# Tuning a nanobody against PqqD, swap by swap

The starting design is a 124-residue nanobody modelled against coenzyme PQQ synthesis protein D (PqqD) from Methylomonas methanica. It lays its CDR3 loop across a helix and a neighbouring strand of the target, with CDR1 and CDR2 at the edges. Every structure and binding effect here comes from computation, and none from measurement.

Target sequence: MSRVYRLETPPVIVSDYNDEVVVYNILSTSVHLLDSFSFRLLLSANQSTGNNELIEDAERELKISFESAKEYVDNALIAFRKLGLLA

Starting nanobody: QVQLVESGGSLVQPGGSLRLSCAASGRTFSLANMGWFRQAPGKEREFVAAITSKGDRINYADSAKGRFTLSRDNTKNTVYLQMNSLKPDDTAVYYCAAHFVVFDLYRADLYVYWGQGTQVTVSS

A model of the two together, with the target as the first chain:
């Protein structure tokens, strides 16, 4: 069962299919596919969640070391900014 | 801290085949989307093929469809590009690249880790 809804921050339309999330960027008209955890990471980053908390969440959810989780989060934040999904 | 090493590039005749390999070091390979790009002299780097971290989606450039096959083996931390029916226009340095998170597999600027490349030359 999918859910479709709009967010203001980031300004996107979301189609949530549980394991996958489709994100339509209203401003750029681009479409992106994310897994469920990466979508939650996007939302947390837009809510000004501190980087250490983002990394700890990744460590726990992905079951990887802190160093690998930091690498994942750092890369994710860069990608989100390039895509206009994070300021 | 992912390092990528391509291998398998060589000189082949038109119509020939090559199999490129990209071996990854680092603990995050299973989380990475992997792509192949190529660059001929004097041209911009162009997308060839990409595969998601789970291997459930594979995208090919129009120039590669029907001739190239991309696969991955997460137990060996390796991706393979099987190239058949090679043409002189396929002559290029082929680069392996890795990217996390977003499945925009065509965009080179989202790929963070890059190999040094392997030369493929298709000539009579």
């Amino acid at each position: 069962m999918s859910r479709v809804y709009r967010l203001e921050t980031p300004p996107v339309i979301v189609s949530d299919y549980n394991d996958e999330v489709v994100v339509y960027n209203i401003l750029s008209t681009s479409v992106h596919l994310l897994d469920s955890f990466s979508f939650r990471l996007l939302l947390s980053a837009n809510q000004s969640t501190g980087n250490n908390e983002l990394i700890e969440d990744a460590e726990r959810e992905l079951k990887i070391s802190f160093e690998s989780a930091k690498e994942y989060v750092d890369n994710a934040l860069i990608a989100f900014r390039k895509l206009g999904l994070l300021a | 801290q992912v390092q990528l090493v391509e291998s398998g590039g060589s000189l082949v005749q038109p119509g020939g085949s090559l199999r490129l390999s990209c071996a990854a070091s680092g603990r995050t390979f299973s989380l990475a989307n992997m792509g192949w790009f190529r660059q001929a002299p004097g041209k911009e780097r162009e997308f060839v093929a990409a595969i998601t971290s789970k291997g459930d989606r594979i995208n090919y450039a129009d120039s590669a469809k029907g001739r190239f096959t991309l696969s991955r083996d997460n137990t060996k931390n390796t991706v393979y590009l099987q190239m058949n029916s090679l043409k002189p226009d396929d002559t290029a340095v082929y680069y392996c690249a890795a990217h996390f998170v977003v499945f925009d597999l065509y965009r080179a600027d989202l790929y963070v880790y890059w190999g040094q490349g392997t030369q493929v030359t298709v000539s009579s």

Residues are numbered sequentially along each chain, with no antibody numbering scheme. In CDR3, Phe100 and Val101 rest on the target's helix, Val102 sits among the target's Leu34, Phe80 and Leu83, and Phe103 and Asp104 meet the strand. The nanobody's Gln1, Thr28 and Tyr113 all hydrogen-bond to the target's Glu71.

Each candidate carries one or two nanobody swaps and is compared with the parent, the best design so far. Swaps carry forward only when a candidate becomes the parent.

## Val101Thr

Val101, in CDR3, touches the target's Tyr72, Ala76 and Phe80. Engineered into the parent, Val101Thr is predicted to preserve binding, and the parent stays. Threonine keeps Tyr72 and Ala76 but lets go of Phe80. It is branched like valine, which probably makes it an adequate stand-in.

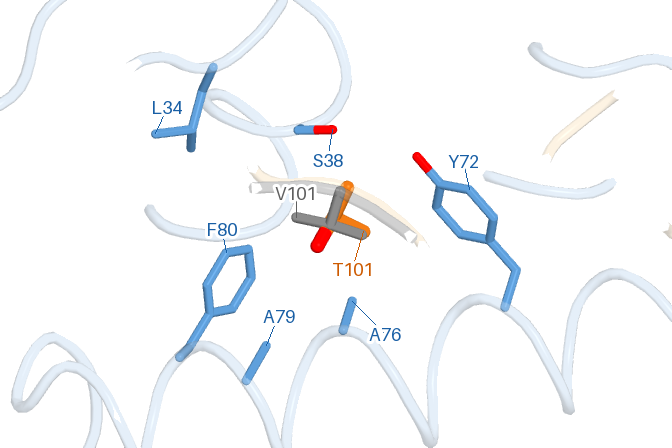
Val101Thr near the target's Tyr72, Ala76 and Phe80, with the old side chain gray, the new one orange and target residues blue. The close-ups each come from a single predicted structure, whose polar contacts are dashed; the text goes by what most predictions agree on, which may be fewer bonds.

## Phe100Leu and Phe103Ile

In CDR3, Phe100 lies against the target's Glu71, Tyr72 and Asn75, while Phe103 touches the target's Leu33 and pairs with its backbone. Under these swaps, predicted binding is far better, and this candidate becomes the parent.

Leu100 keeps the same neighbours. Ile103 moves into the hydrophobic patch of Leu34, Phe80 and Leu83, while the former occupant, Val102, now pairs with the backbone of the target's Asp35. The nanobody's Arg27 also gains a salt bridge to Glu71. The loop seems to have slid into a better fit, though this candidate cannot divide the credit between the swaps.

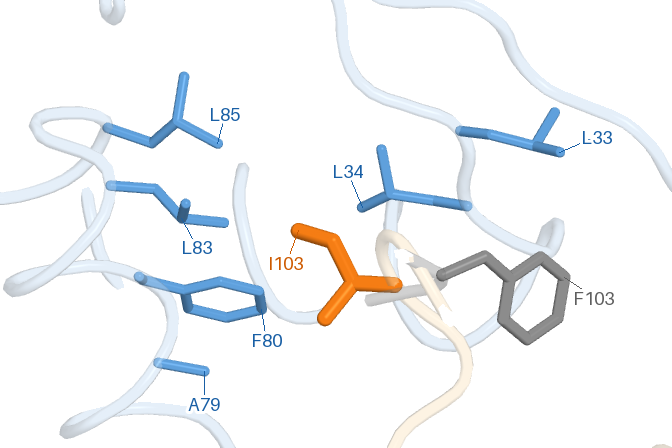
Phe103Ile with the target's Leu33, Leu34, Phe80 and Leu83.

## Tyr113Phe

Tyr113, at the end of CDR3, hydrogen-bonds to the target's Glu71. The predicted consequence of Tyr113Phe is greatly weakened binding, so the parent stays. The candidate has no reliable modelled placement, leaving its contacts unknown. Only a hydroxyl is removed, which suggests that its bond to Glu71 is an important anchor.

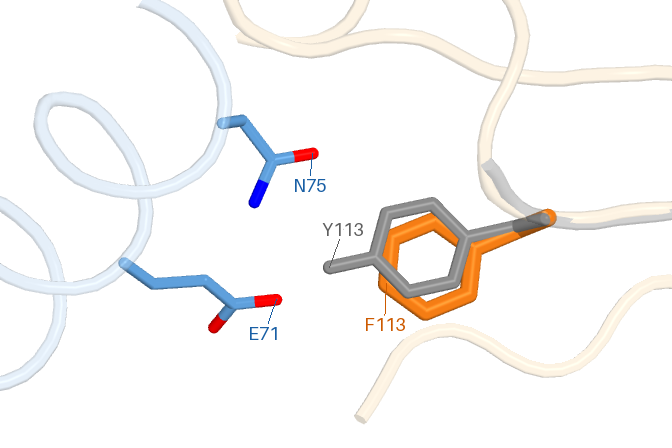
Tyr113Phe, overlaid on the parent's pose, beside the target's Glu71 and Asn75.

## Val101Thr on the new parent

Val101 now contacts the target's Tyr72, Asn75 and Ala76. Engineered into this parent, Val101Thr is expected to leave binding about the same, and it is set aside. Threonine touches Ala76 and Phe80 instead, and the nanobody's Leu100 loses Asn75. The site appears to tolerate a hydroxyl without rewarding it.

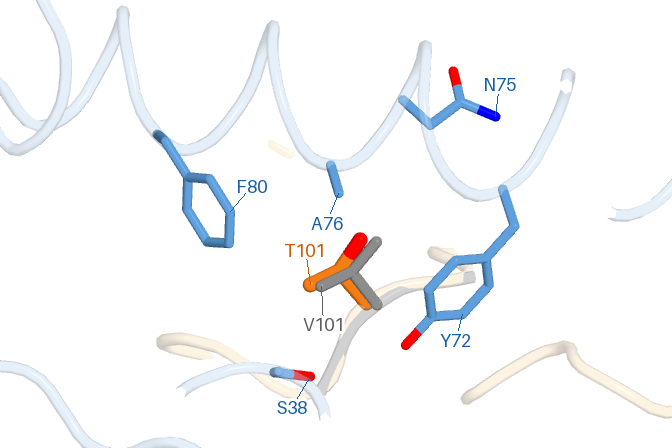
Val101Thr among the target's Tyr72, Asn75, Ala76 and Phe80.

## Val102Asn

Val102 rests against the target's loop residue Asp35, and their backbones hydrogen-bond. Under Val102Asn, predicted binding is better, making this the new parent. Asparagine keeps the same contacts. Elsewhere, the nanobody's Leu31 reaches the target's Leu62, and its Arg57 forms a salt bridge with the target's Glu20. A polar amide may suit an acidic neighbour better than valine does, but the local contacts don't explain the gain.

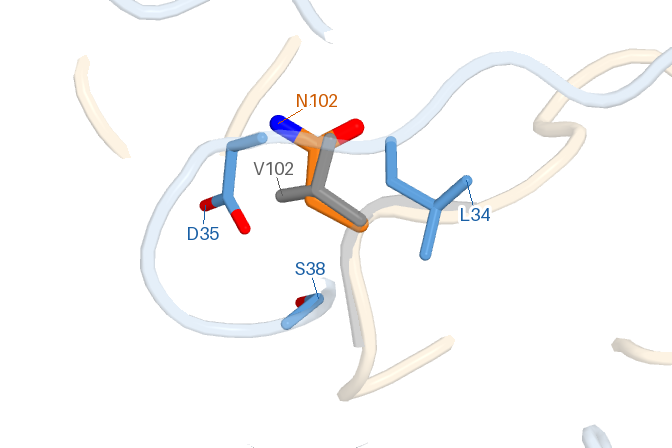
Val102Asn beside the target's Leu34, Asp35 and Ser38.

## Arg27Gln and Val101Gly

Arg27, in CDR1, forms a salt bridge with the target's Glu71, and Val101 sits on the target's Tyr72, Asn75 and Ala76. The computed consequence of the pair is much weaker binding, and neither is kept. Gln27 makes no lasting contact, and Gly101 only grazes Tyr72. Losing the charge, losing the packing or making the loop more flexible could each contribute.

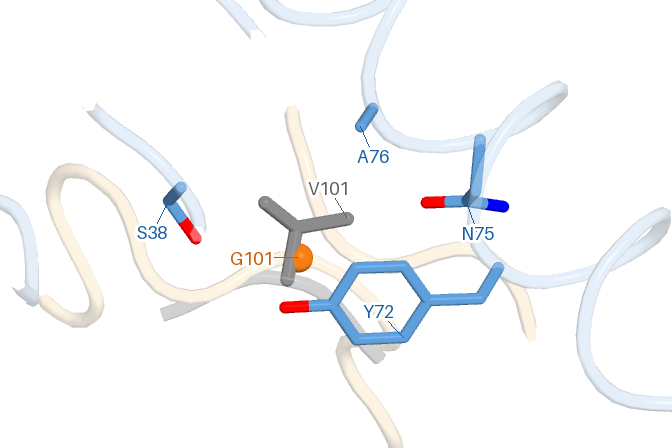
Val101Gly facing the target's Tyr72, Asn75 and Ala76.

## Leu100Glu

Leu100 touches the target's Glu71, Tyr72 and Asn75. Engineered into the parent, Leu100Glu loosens predicted binding and is dropped. Glutamate still touches Glu71 and Tyr72, but puts negative charge beside negative charge. The nanobody's Gln1 and Thr28 lose their hydrogen bonds to Glu71, plausibly because repulsion unsettles their shared partner.

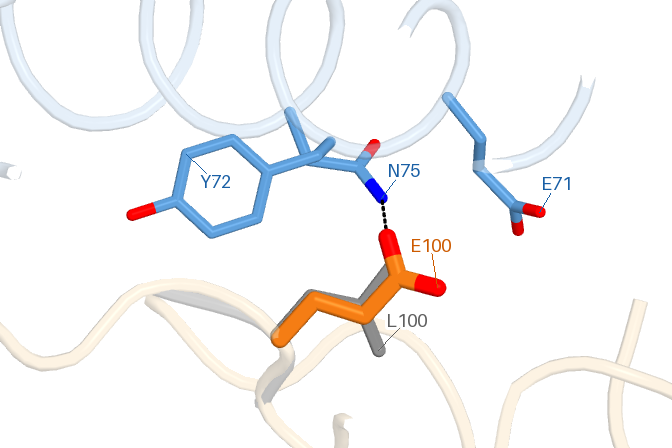
Leu100Glu with the target's Glu71, Tyr72 and Asn75.

## Tyr106Ala

Tyr106, in CDR3, just brushes Val31 on the target's strand. Under Tyr106Ala, modelled binding is essentially unaffected, and the parent stays. Alanine has no consistent contact with the target, so the tyrosine ring was probably contributing little.

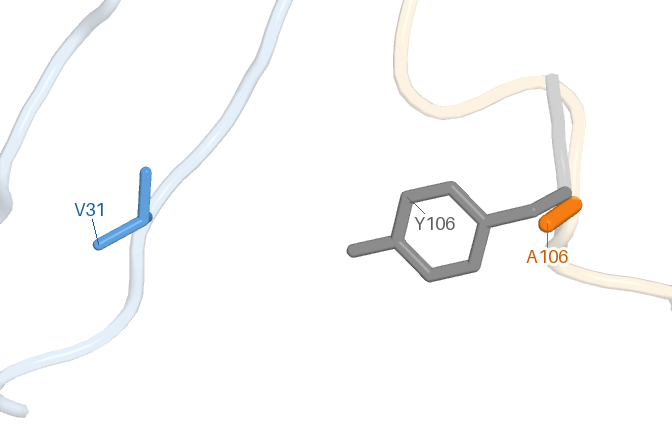
Tyr106Ala near the target's Val31.

## Tyr106Trp

The same Tyr106, with its faint contact to the target's Val31, now becomes tryptophan. The predicted consequence is stronger binding, and the candidate takes over as parent. Trp106 settles against the target's Leu33. Its larger ring system likely covers hydrophobic surface that neither tyrosine nor alanine reaches. A position that tolerates trimming can still have something to offer.

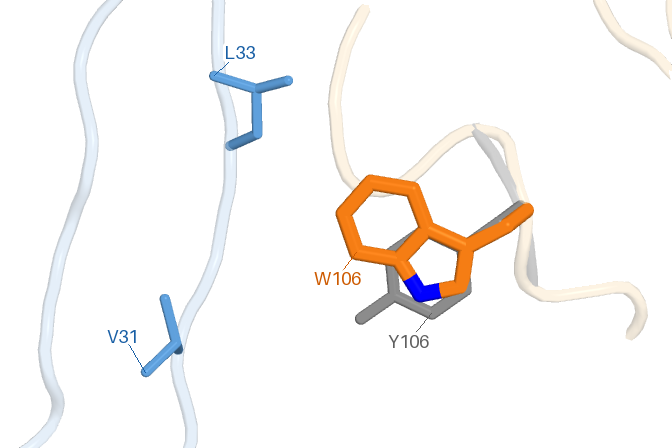
Tyr106Trp with the target's Val31 and Leu33.

## Tyr113Arg

Tyr113 offers its hydroxyl to the target's Glu71. Engineered into the parent, Tyr113Arg is predicted to loosen binding, and tyrosine stays. Arginine does form a salt bridge with Glu71, but the nanobody's Arg27 and Thr28 lose their hold on that residue. The new charge seems to displace existing partners. Together with the phenylalanine result, this points to a preference for a neutral hydrogen-bond donor here.

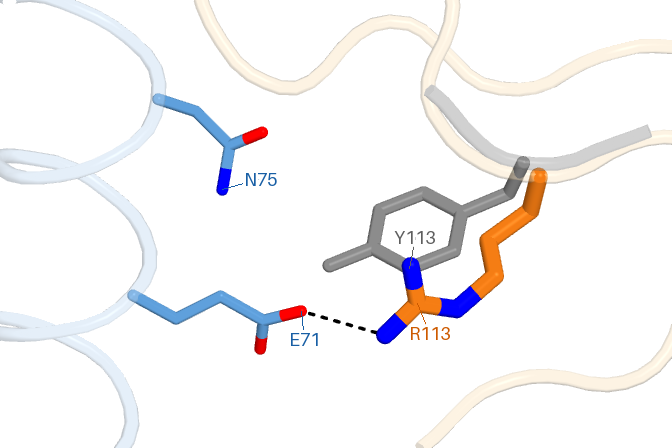
Tyr113Arg next to the target's Glu71 and Asn75.

## Leu100Phe and Val101Phe

In the current parent, Leu100 contacts the target's Glu71 and Tyr72, and Val101 its Tyr72, Asn75 and Ala76. Under the two phenylalanines, predicted binding is far worse, so the parent stands.

Phe101 spreads out to the target's Ser38 and Phe80, while Phe100 retains only Glu71. The nanobody's Gln1 and Thr28 lose their bonds to Glu71, and Arg27 switches to the target's Glu67. The added bulk probably disturbs this polar network, though the share of each ring is unclear.

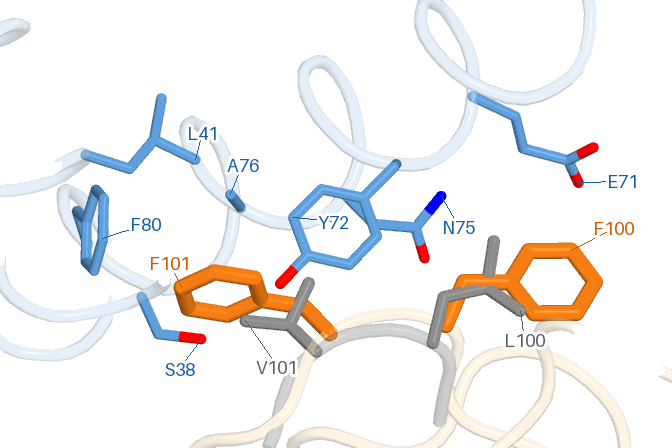
Leu100Phe and Val101Phe with the target's Ser38, Glu71, Tyr72, Asn75, Ala76 and Phe80.

## Ile103Thr

Ile103 nestles among the target's Leu34, Phe80 and Leu83. The expected consequence of Ile103Thr is weakened binding, and isoleucine stays. Threonine keeps both leucines but loses Phe80. Being shorter and more polar, it likely fills this oily patch less well.

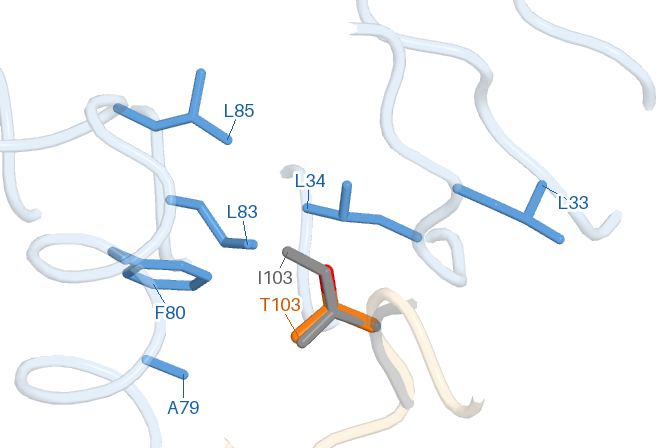
Ile103Thr at the target's Leu34, Phe80 and Leu83.

## Leu100Phe

Leu100, against the target's Glu71 and Tyr72, returns to its starting residue with no accompanying swap. Engineered into the parent, Leu100Phe sharply loosens predicted binding and is discarded. The ring adds contact with the target's Asn75, yet Gln1 and Thr28 again lose their hydrogen bonds to Glu71. Phenylalanine alone is therefore enough to disturb this parent, perhaps by crowding, and leucine probably contributed to the earlier gain.

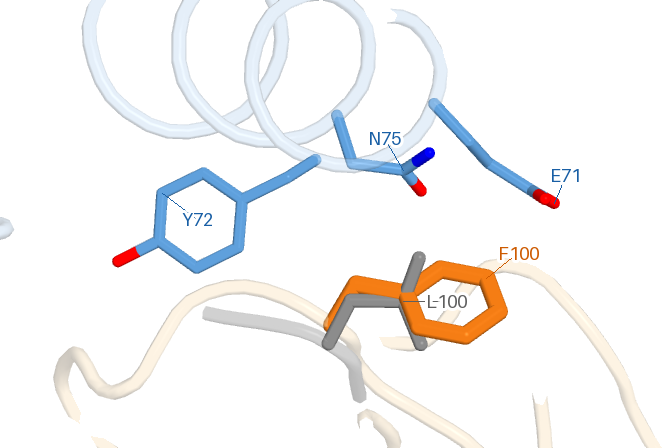
Leu100Phe against the target's Glu71, Tyr72 and Asn75.

## Asp104Glu

Asp104, in CDR3, touches and hydrogen-bonds to the target's His32. It also binds the backbone of the target's Leu33 through both its own backbone and its side chain. Under Asp104Glu, computed binding is far worse, and the parent is unchanged.

Glutamate keeps His32 and touches the target's Leu83, but the bonds to Leu33 vanish. The nanobody's Asn102 loses its backbone bond to Asp35, and Trp106 leaves Leu33. With the charge unchanged, the extra methylene is the likely cause, pushing the loop out of line with the strand.

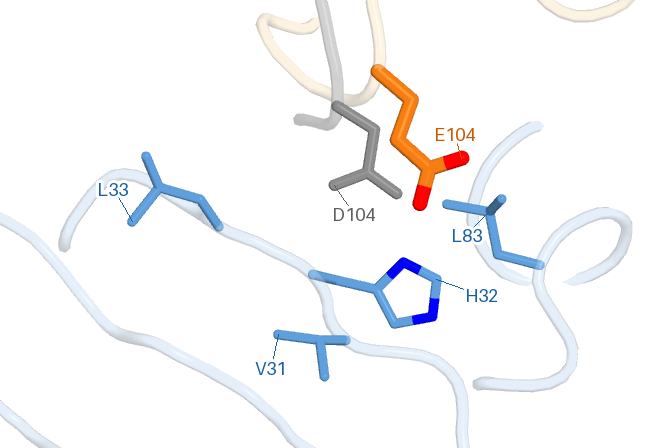
Asp104Glu with the target's His32, Leu33 and Leu83.

## Thr28Asn and Asp104Asn

Thr28, in CDR1, touches the target's Ser68 and hydrogen-bonds to its Glu71, while Asp104 holds the target's His32 and Leu33. The predicted consequence of the pair is weakened binding, so neither carries forward.

Asn104 reproduces aspartate's contacts, and Asn28 hydrogen-bonds to both Ser68 and Glu71. However, the nanobody's Arg27 loses its salt bridge, its Leu31 leaves the target's Tyr72, and its Arg107 leaves the target's Leu83. Either a shifted CDR1 or the missing charge at 104 could be responsible.

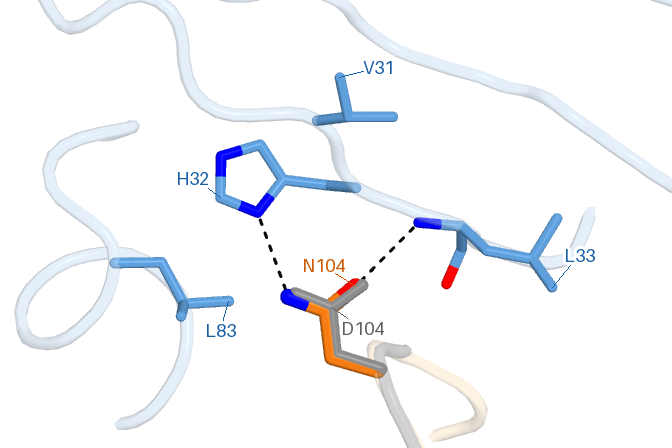
Asp104Asn beside the target's His32 and Leu33.

## Asp104Gly

This swap removes the Asp104 side chain, which bonds to the target's His32 and the Leu33 backbone. Engineered into the parent, Asp104Gly is predicted to loosen binding greatly, and it is not kept. Glycine holds no stable contact, and the nanobody's Asn102 comes away from the target's Asp35. As with glutamate, the loss spreads along the loop, suggesting that aspartate positions its neighbours too.

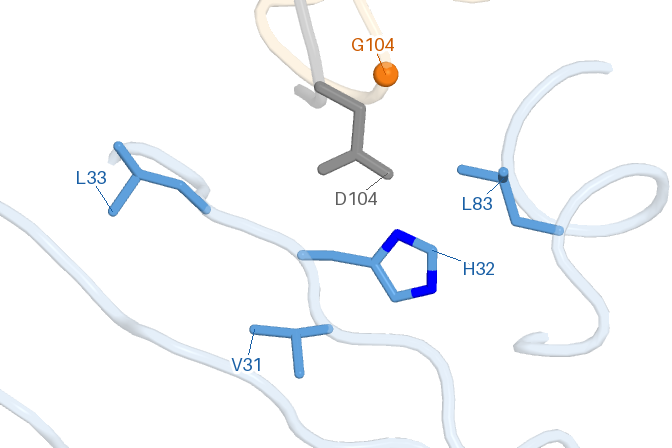
Asp104Gly facing the target's Val31, His32 and Leu33.

## Ile103Asp

Ile103 occupies the patch formed by the target's Leu34, Phe80 and Leu83. Under Ile103Asp, predicted binding is far worse, and the parent remains. The modelled complex is too uncertain to read contacts from. Burying a charge among hydrophobic residues is generally costly, which would fit a steeper drop than threonine causes.

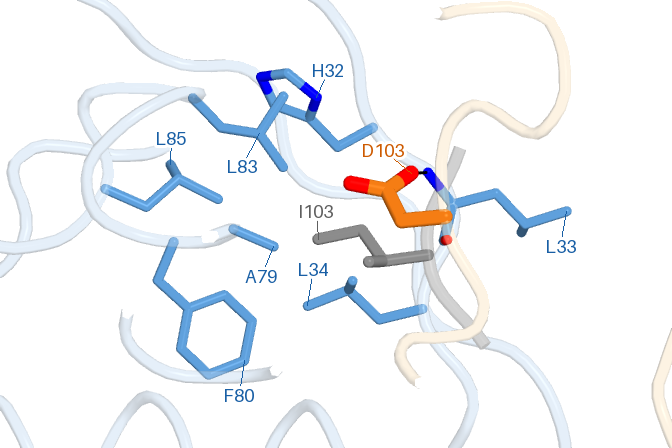
Ile103Asp with the target's Leu34, Phe80 and Leu83.

## Leu100Arg and Leu110Phe

Leu100 sits against the target's Glu71 and Tyr72, and Leu110, later in CDR3, against its Ala79, Lys82 and Leu83. The modelled consequence of these swaps is much weaker binding, and both are dropped.

Phe110 keeps leucine's neighbours. Arg100 leaves Tyr72, forms a salt bridge with Glu71 and hydrogen-bonds to the target's Ser68, while Gln1 and Thr28 lose their bonds to Glu71. That echoes other swaps at 100, although a cost from Phe110 cannot be excluded.

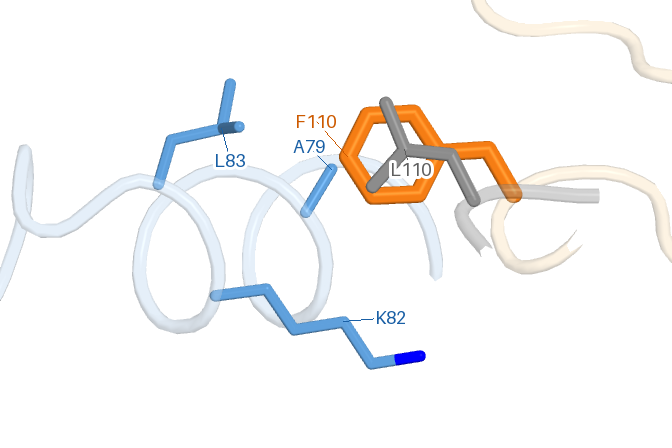
Leu110Phe by the target's Ala79, Lys82 and Leu83.

## Leu100Tyr and Asn102Gly

Leu100 touches the target's Glu71 and Tyr72, while Asn102 rests on the target's Asp35 and pairs with its backbone. Engineered into the parent, these swaps markedly loosen predicted binding, and the parent stays.

Gly102 keeps the backbone pairing and adds a hydrogen bond to the target's Ser38, but no longer rests on Asp35. Tyr100 loses Tyr72, and Gln1 and Thr28 again release Glu71. The ring may crowd the site as phenylalanine seems to, but glycine's part is not isolated.

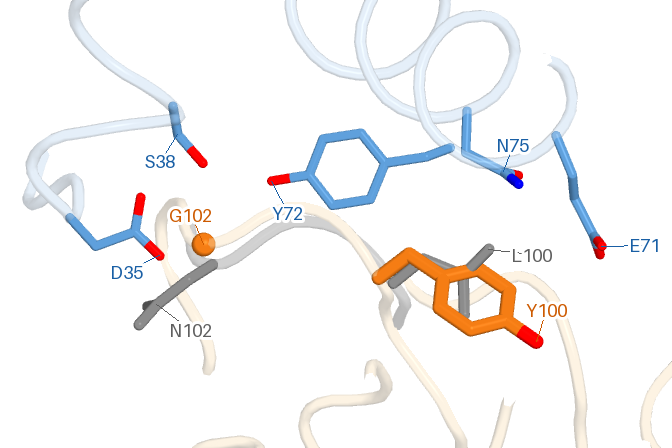
Leu100Tyr and Asn102Gly with the target's Asp35, Ser38, Glu71 and Tyr72.

## The final design

The best design carries Phe100Leu, Val102Asn, Phe103Ile and Tyr106Trp, all in CDR3. It is predicted to bind far better than the starting nanobody, and its interface is modelled with confidence.

Final nanobody: QVQLVESGGSLVQPGGSLRLSCAASGRTFSLANMGWFRQAPGKEREFVAAITSKGDRINYADSAKGRFTLSRDNTKNTVYLQMNSLKPDDTAVYYCAAHLVNIDLWRADLYVYWGQGTQVTVSS

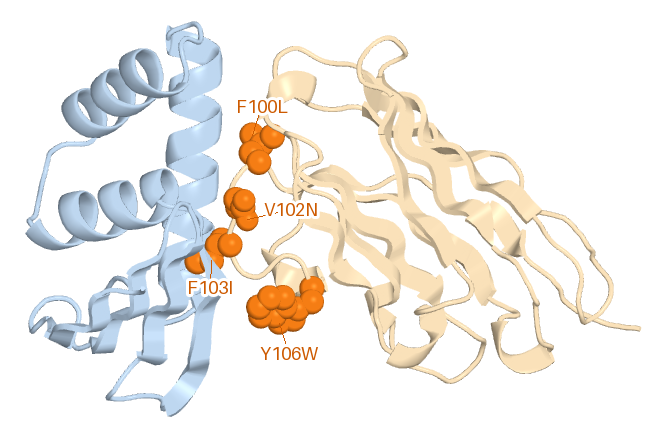
The final complex, with the target pale blue, the nanobody pale orange and side chains that differ from the start as orange spheres.

## What PqqD wants from a binder

The predictions favor a hydrophobic side chain in the target's patch of Leu34, Phe80 and Leu83. Isoleucine at nanobody position 103 serves well, while polarity costs and a negative charge costs more. Leu110 covers the adjoining helix surface, though it is never varied alone.

Along the target's strand and the loop after it, they favor precise geometry: aspartate at 104 for His32 and the Leu33 backbone, asparagine at 102 beside Asp35, and tryptophan at 106 over Leu33. Avoid lengthening or removing the side chain at 104.

On the helix, they favor an undisturbed network around the target's Glu71, supplied by the nanobody's Gln1, Arg27, Thr28 and the Tyr113 hydroxyl. Beside it, leucine suits position 100, and a small branched residue, valine or threonine, suits 101. Avoid aromatic or charged side chains at 100, and be wary of adding a salt bridge to Glu71. In these models, an extra contact there tends to displace the bonds already holding it.